Mutating a nanobody against a CBS domain-containing protein

The nanobody covered a stretch of loop and a neighboring helix on its target, a CBS domain-containing protein from Eubacteriales. This surface mixed hydrophobic side chains with polar groups and exposed backbone. Every structure described here, and every gain, loss or neutral effect, was a computational estimate rather than a measurement.

Target sequence: MEVWHLMSPGAVTVGPEESVARAARLMERHGVGALPVCDREGRVKGILTDRDVAVRCVALGESPEETAVGQIMSRHVLTIPPGADARQAAQFMAQGQVRRLPVVEDGVLQGVISLGDVARCQACHLETLRALEEICREGAPGEG

Starting nanobody sequence: EVQLVESGGGLVQAGGSLRLSCVASGISLKNQQLAWYRQPPGNERDWVATIWQSFAIYADSVKGRFTVSRDNAKNTLYLQMNSLEPEDTATYYCWDRDNDIWGQGTLVTVSS

Predicted complex (target, then binder):
């Protein structure tokens, strides 16, 4: 089953020119620890996590209202194309120790697929369990 | 100047093999999420394969026939294409997702 069948379209995102304060409010409002950072054409430029906000803005004494997301975001974002198999998505989540992957085609964000989304696919249960094991291992990347 | 340059395309008979290369300059491909896409004549660009670290994923249409790999010392992404079919005819592009940079493409034509 391809990723686009299981993904959540219309992911909550933030622009690189927007303030870190607005990003934090979006994280709180939507209950997420990370936001894909997209330009006005919807192209994925990076990812911002709640850890980035704490470590790269607040801890340094910078104002979240006056700090742009693009100044503190991570440009290395593990993504998956919509045509990939959902088991391959679980394998990427395991390797990257993340519970969510932005779904990206030709650089443009299409949606988000989560480990929970993959778990609804019965053929993916082994890969889902392996991804959960890897995500829960000590030293997992800070996804929020 | 940052660029990706594909090479290795050409005319090949069905059942044949080709190896595409994508050489980067001005950036390092190490630790990047990299992909191959292809655009058949008159059609939209389709995803072919993605590599991150040593992990690779493939579109169903090429799985088992194509292998993506990376040589960090040569700053080069490869696509080994075996058992080529006429439907594989397309311009093949490499993409560095993290920098959002595309190559210019290399044409592959598979004749029956």
């Amino acid at each position: 089953m391809e990723v686009w069948h299981l993904m959540s379209p219309g992911a909550v995102t933030v622009g690189p020119e927007e303030s870190v304060a607005r990003a934090a409010r979006l994280m709180e409002r939507h209950g997420v620890g990370a936001l894909p950072v997209c330009d006005r054409e919807g192209r994925v430029k990076g990812i911002l996590t709640d850890r980035d906000v704490a470590v790269r803005c607040v801890a340094l004494g910078e104002s979240p209202e006056e700090t742009a997301v693009g100044q503190i975001m991570s440009r290395h974002v593990l993504t998956i194309p919509p045509g990939a198999d959902a088991r391959q998505a679980a394998q990427f989540m395991a390797q990257g120790q993340v519970r969510r992957l932005p779904v990206v085609e030709d650089g443009v964000l299409q949606g988000v697929i989560s480990l929970g989304d993959v778990a609804r696919c019965q053929a993916c249960h082994l890969e889902t369990l392996r991804a959960l094991e890897e995500i829960c291992r000590e030293g997992a990347p800070g996804e929020g | 100047e940052v660029q990706l340059v594909e090479s290795g395309g050409g005319l090949v008979q069905a059942g044949g093999s080709l190896r595409l290369s994508c050489v980067a300059s001005g950036i390092s491909l190490k630790n990047q999420q990299l992909a191959w896409y292809r655009q058949p004549p008159g059609n939209e660009r389709d995803w072919v394969a993605t590599i991150w670290q040593s992990f690779a994923i493939y579109a169903d249409s090429v799985k088992g026939r194509f292998t993506v790999s990376r040589d960090n010392a040569k700053n080069t992404l490869y696509l080994q294409m075996n058992s080529l079919e006429p439907e594989d005819t397309a311009t093949y592009y490499c993409w560095d997702r993290d920098n959002d940079i595309w190559g210019q493409g290399t044409l592959v034509t598979v004749s029956s």

Numbering ran sequentially along each chain and followed no antibody scheme. All mutations were in the binder, and each variant was compared with the parent sequence, the best design up to that point.

The first variant, Q33N, shortened a CDR1 glutamine that lay against target L78 and T79 and hydrogen-bonded to the side chain and backbone of T79. Predicted affinity turned out far lower. No reliable binding pose emerged. Asparagine kept the amide but, being one carbon shorter, probably could not reach the same partners.

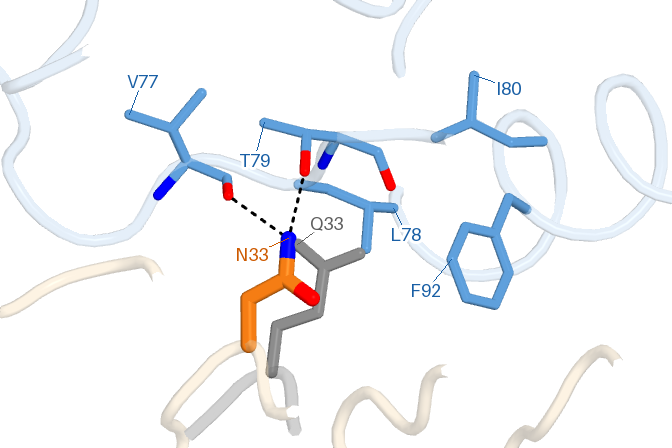
Q33N near target L78 and T79, with the old side chain gray, the new one orange and target residues blue. Only one of the repeated predictions is pictured each time, with dashes for its possible hydrogen bonds; the text counts only contacts that most of the models share.

Y58D replaced a CDR2 tyrosine whose backbone hydrogen-bonded to target Q88. The mutation was predicted to leave binding about as it was. Aspartate made the same bond, which suggested that the ring contributed little.

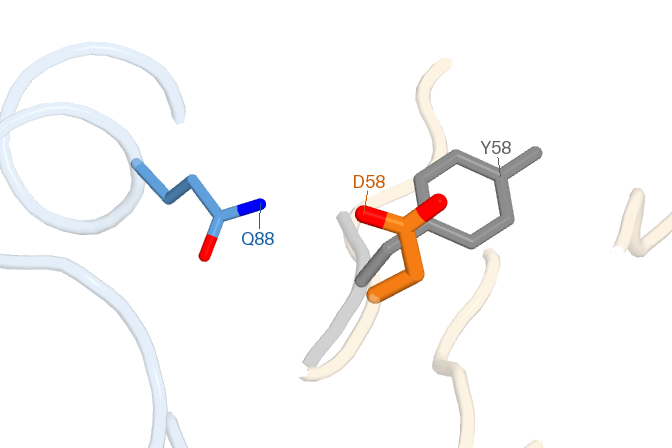
Y58D beside target Q88.

Y58S/R97Y changed that position along with a CDR3 arginine, which touched target T79 and hydrogen-bonded to the backbone of target V44, R75 and V77. Against the target, this variant was predicted to perform far worse than the parent sequence. Its placement was uncertain. Since position 58 had tolerated aspartate, suspicion fell on tyrosine at 97, a poor substitute for arginine's flexible reach and hydrogen-bond donors.

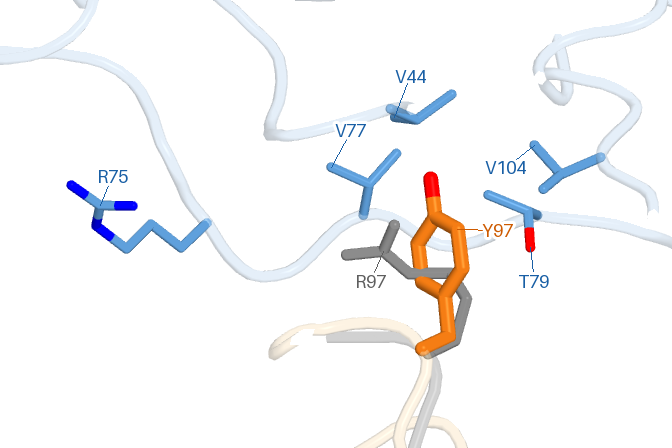
R97Y among target V44, R75, V77 and T79.

W52F/R97L altered the same arginine and shrank a CDR2 tryptophan that rested on target L78, Q95 and G96. Checked in silico, the pair looked like a large downgrade. The model could not settle on a complex. A smaller ring may have covered less of the target, and leucine's side chain could not hydrogen-bond, but the two effects were not separated.

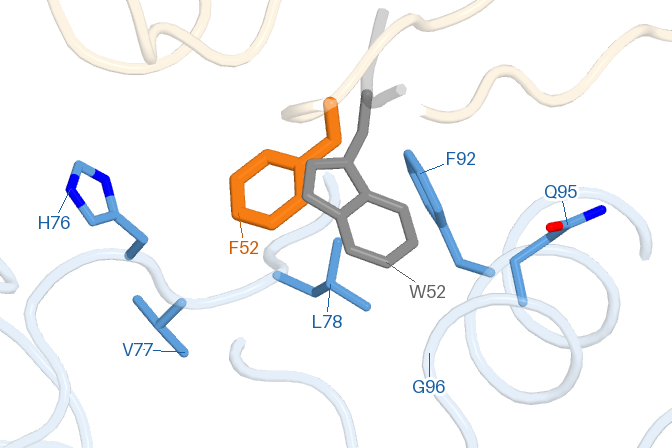
W52F near target L78, Q95 and G96.

T50N/W95R/D100E changed a CDR2 threonine touching target F92, a CDR3 tryptophan against target G107, and a CDR3 aspartate salt-bridged to target R43 and K45. Computed affinity came out far lower. With no dependable pose, the loss could not be traced to any one mutation.

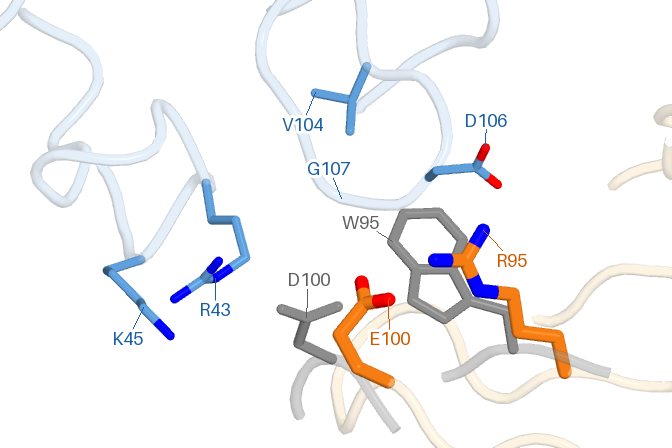
W95R and D100E near target R43, K45 and G107.

T50S/I57V took a carbon from each of two CDR2 residues: the threonine by target F92, and an isoleucine nestled against target I80, Q88 and F92. Together they were predicted to weaken binding greatly. No convincing complex formed, perhaps because even this small trim loosened the fit around target F92.

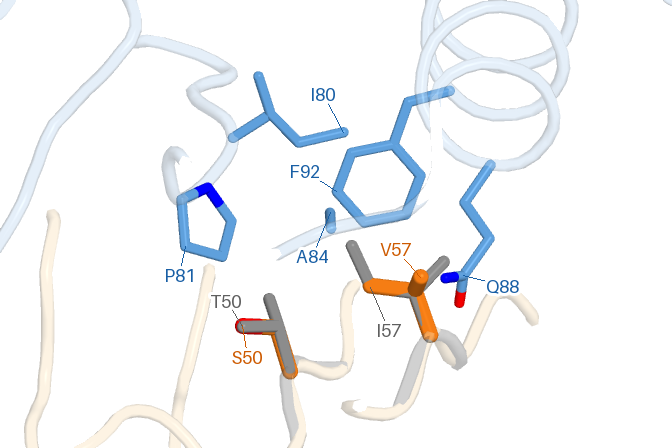
I57V and T50S, laid onto the parent's pose, near target I80, Q88 and F92.

N31F/I57E/Y58K replaced a CDR1 asparagine that only grazed target H76, the isoleucine by target I80 and F92, and the tyrosine bonded to target Q88. The variant performed far worse than its parent in the prediction. It had no trustworthy pose. Burying a glutamate among hydrophobic side chains was a plausible cause, though the other mutations may have contributed.

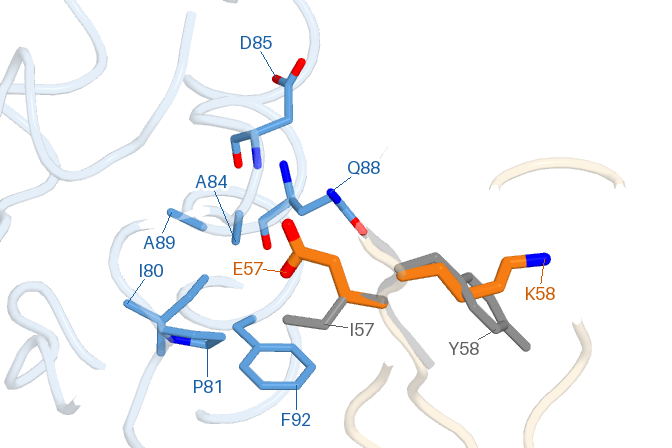
I57E and Y58K, laid onto the parent's pose, near target I80, Q88 and F92.

T50D on its own replaced the threonine that touched target F92. In silico it looked like an upgrade, and it became the parent sequence. Aspartate kept that contact and also reached target P81. A closer fit may have helped, but no salt bridge appeared, and the contacts did not explain why a charge suited this spot.

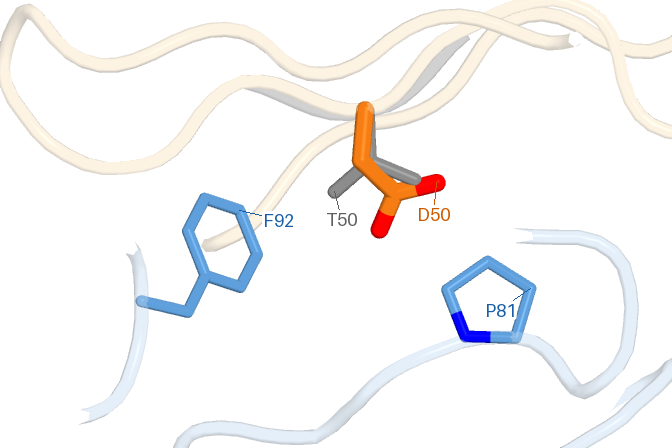
T50D beside target P81 and F92.

Y58G/W95R/R97K changed the tyrosine bonded to target Q88, the tryptophan against target G107, and the arginine, which in this parent leaned on target T79. Predicted affinity turned out lower. Glycine kept the backbone bond, the new arginine met target D106, and lysine hydrogen-bonded to target T79. Elsewhere, binder Q53 lost its bond to target Q95, and binder W102 lost contact with target D106. Those losses may have outweighed the new contacts.

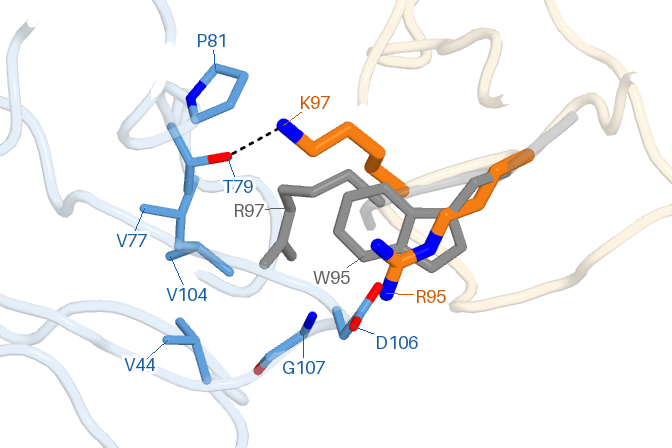
R97K and W95R near target T79, D106 and G107.

D50L/I57V/D100E replaced the aspartate against target P81 and F92, trimmed the isoleucine by target I80, and lengthened the aspartate paired with target R43. The combination was predicted to weaken binding severely. The binder found no reliable position. Both I57V and D100E had appeared in earlier variants that lost their pose, so leucine could not be singled out.

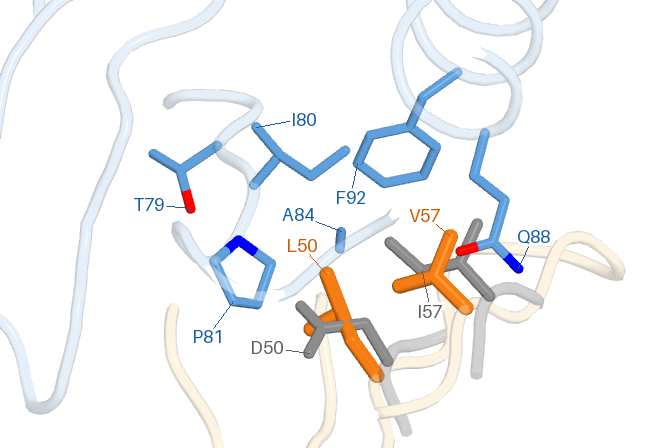
I57V and D50L near target I80, P81, Q88 and F92.

F55R/Y58F/D100M replaced a CDR2 phenylalanine touching target F92, the tyrosine bonded to target Q88, and the aspartate paired with target R43. Against the target, the modelled variant did far worse than the parent sequence. No credible pose was found. Arginine may have been a poor neighbor for the target's aromatic ring, but that remained a guess.

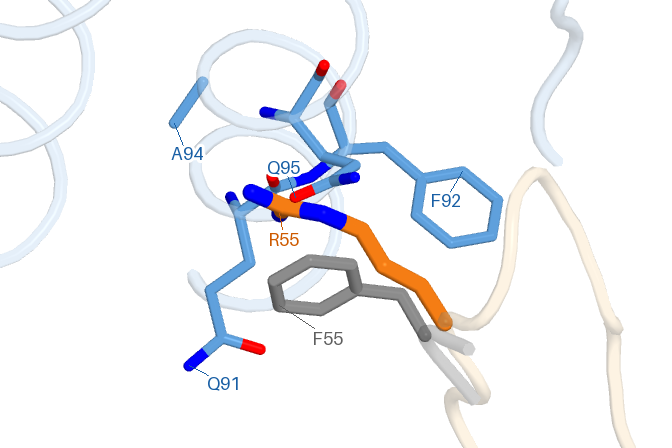
F55R, laid onto the parent's pose, near target Q91, F92 and Q95.

Q32N/N99D shortened a CDR1 glutamine that hydrogen-bonded to target H76 and put a charge on a CDR3 position with no steady target contact. Checked computationally, it looked like an upgrade, and both mutations were carried forward. Binder N32 merely brushed target H76, and binder D99 still had no lasting partner. The contacts did not account for the gain.

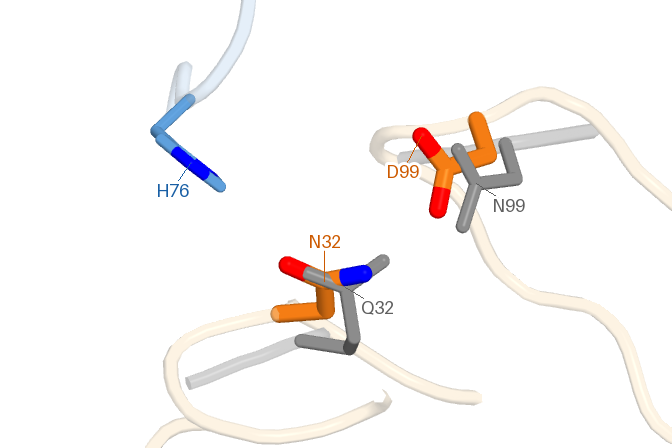
Q32N and N99D, shown with target H76.

Q33F put an aromatic ring in place of the glutamine that hydrogen-bonded to target T79. Predicted affinity fell far below the parent's. The complex lost its defined pose. Taken with Q33N, this suggested that the position needed both a polar group and the length to deliver it.

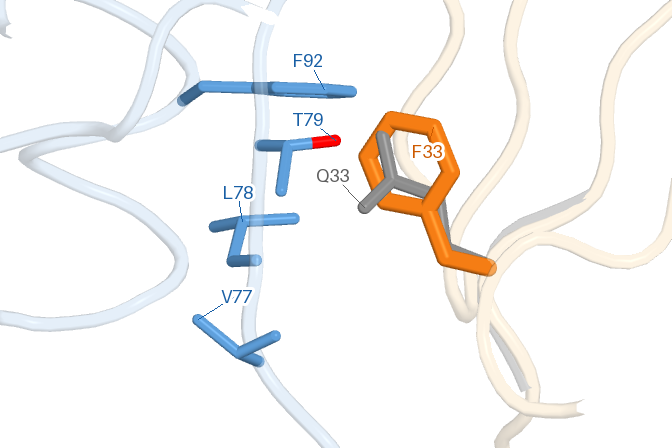
Q33F, laid onto the parent's pose, near target L78 and T79.

F55A/W95L/D100A reduced three side chains: the phenylalanine, now against target Q91, F92 and Q95, the tryptophan at target G107, and the aspartate salt-bridged to target R43 and K45. The trio was predicted to strengthen binding and became the parent sequence. Binder A55 still touched target F92 and Q95, while binder L95 and A100 made no steady contact. Binder R97 also lost contact with target T79, as did binder W102 with target D106. Less bulk may have let CDR2 settle against the helix, although no single mutation could be credited. The salt bridges were evidently dispensable in this combination.

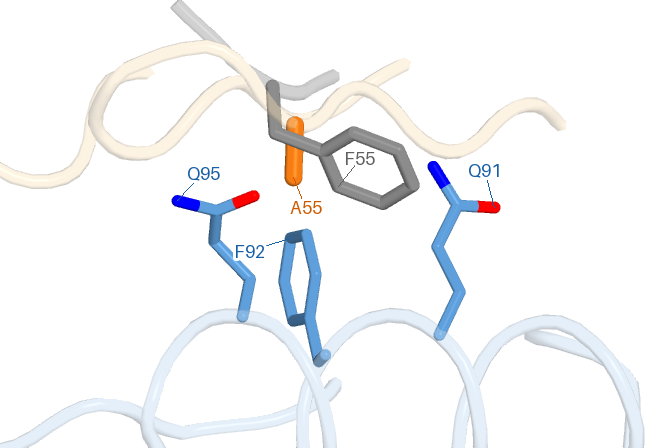
F55A beside target Q91, F92 and Q95.

D50E/S54W/I57G lengthened the aspartate on target F92, enlarged a CDR2 serine that skimmed target Q95, and removed the isoleucine side chain from target I80, Q88 and F92. In the model, the variant performed far worse than its parent. It could not be placed with confidence. Glycine probably left a gap in the hydrophobic contact, and the two larger residues may have added crowding.

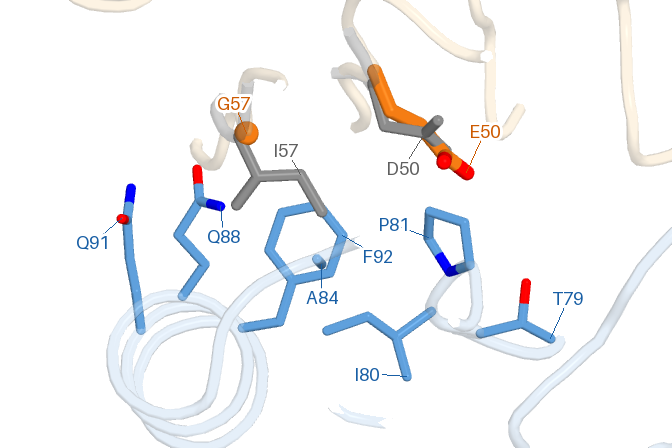
I57G and D50E, laid onto the parent's pose, near target I80, Q88 and F92.

I57W alone enlarged that isoleucine, which sat against target I80, Q88 and F92. In silico, it looked like a severe downgrade. No stable pose emerged, probably because tryptophan was too bulky. Variants carrying valine, glutamate or glycine here had also lost their pose, albeit with other mutations present, so the site seemed to want isoleucine's particular shape.

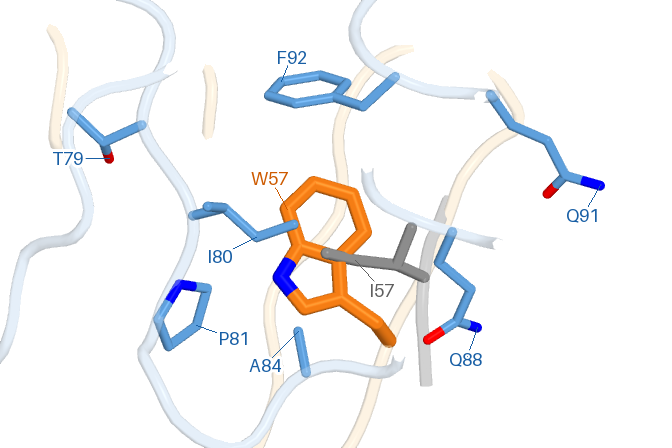
I57W among target I80, Q88 and F92.

Y58H/D98L changed the tyrosine bonded to target Q88 and a CDR3 aspartate that hydrogen-bonded to target H76. Predicted affinity turned out about the same, and the parent was kept. Histidine preserved the backbone bond, while leucine lay against target H76, where nonpolar contact may have made up for the lost hydrogen bond.

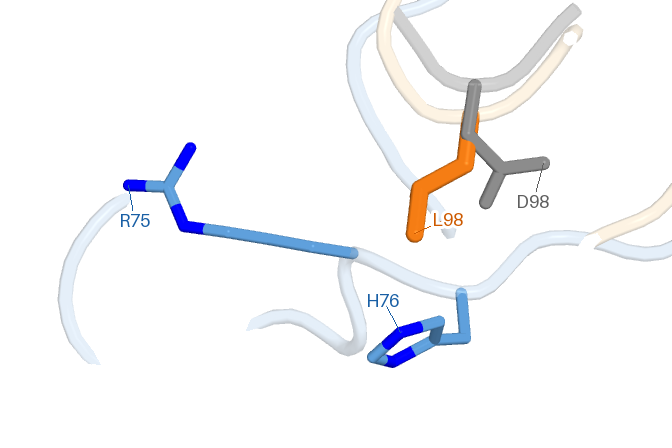
D98L near target R75 and H76.

Y58F removed only the hydroxyl from the tyrosine whose backbone bonded to target Q88. It was predicted to leave binding essentially unchanged and was not carried forward. The bond persisted, as expected for a main-chain contact. In hindsight, this mutation was unlikely to have caused the loss seen with F55R/Y58F/D100M.

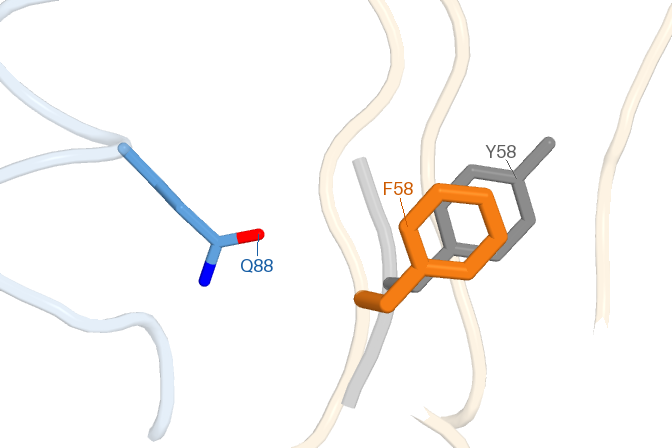
Y58F beside target Q88.

The best design overall carried Q32N/T50D/F55A/W95L/N99D/D100A. It was predicted to bind far better than the starting nanobody, with a confidently modelled interface.

Final nanobody sequence: EVQLVESGGGLVQAGGSLRLSCVASGISLKNNQLAWYRQPPGNERDWVADIWQSAAIYADSVKGRFTVSRDNAKNTLYLQMNSLEPEDTATYYCLDRDDAIWGQGTLVTVSS

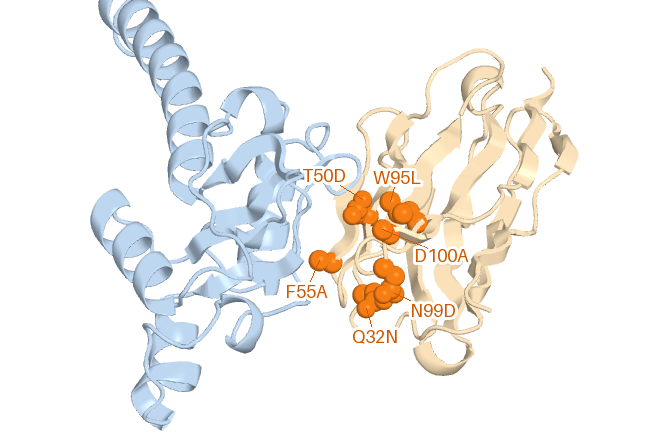
The final complex, with the target pale blue, the binder pale orange and the side chains that differ from the start as orange spheres.

For this target, the predictions favored a closely fitted CDR2 around target F92. Binder I57 supplied a branched hydrophobic side chain against target I80, Q88 and F92, and binder W52 spread a broad ring over target L78, F92, Q95 and G96. Aspartate was preferred to threonine at binder position 50, and a small alanine sufficed at 55. Binder W47, in the framework, covered target P81, G83 and A84.

Polar contacts surrounded this core. The predictions favored glutamine at binder position 33, long enough to bond to the backbone of target T79. Binder Q53 bonded to target Q95, and the backbones of binder A56 and Y58 bonded to target Q91 and Q88. Position 58 accepted varied side chains, and binder D98 could apparently give way to leucine against target H76.

The clearest changes to avoid were a shorter or aromatic residue at binder position 33 and a bulky one at 57. Shrinking binder I57 or W52, or replacing binder R97, was also disfavored, though only in combinations. The predictions did not require salt bridges to target R43 and K45, and they favored preserving the fit at the core over keeping every contact at the edge.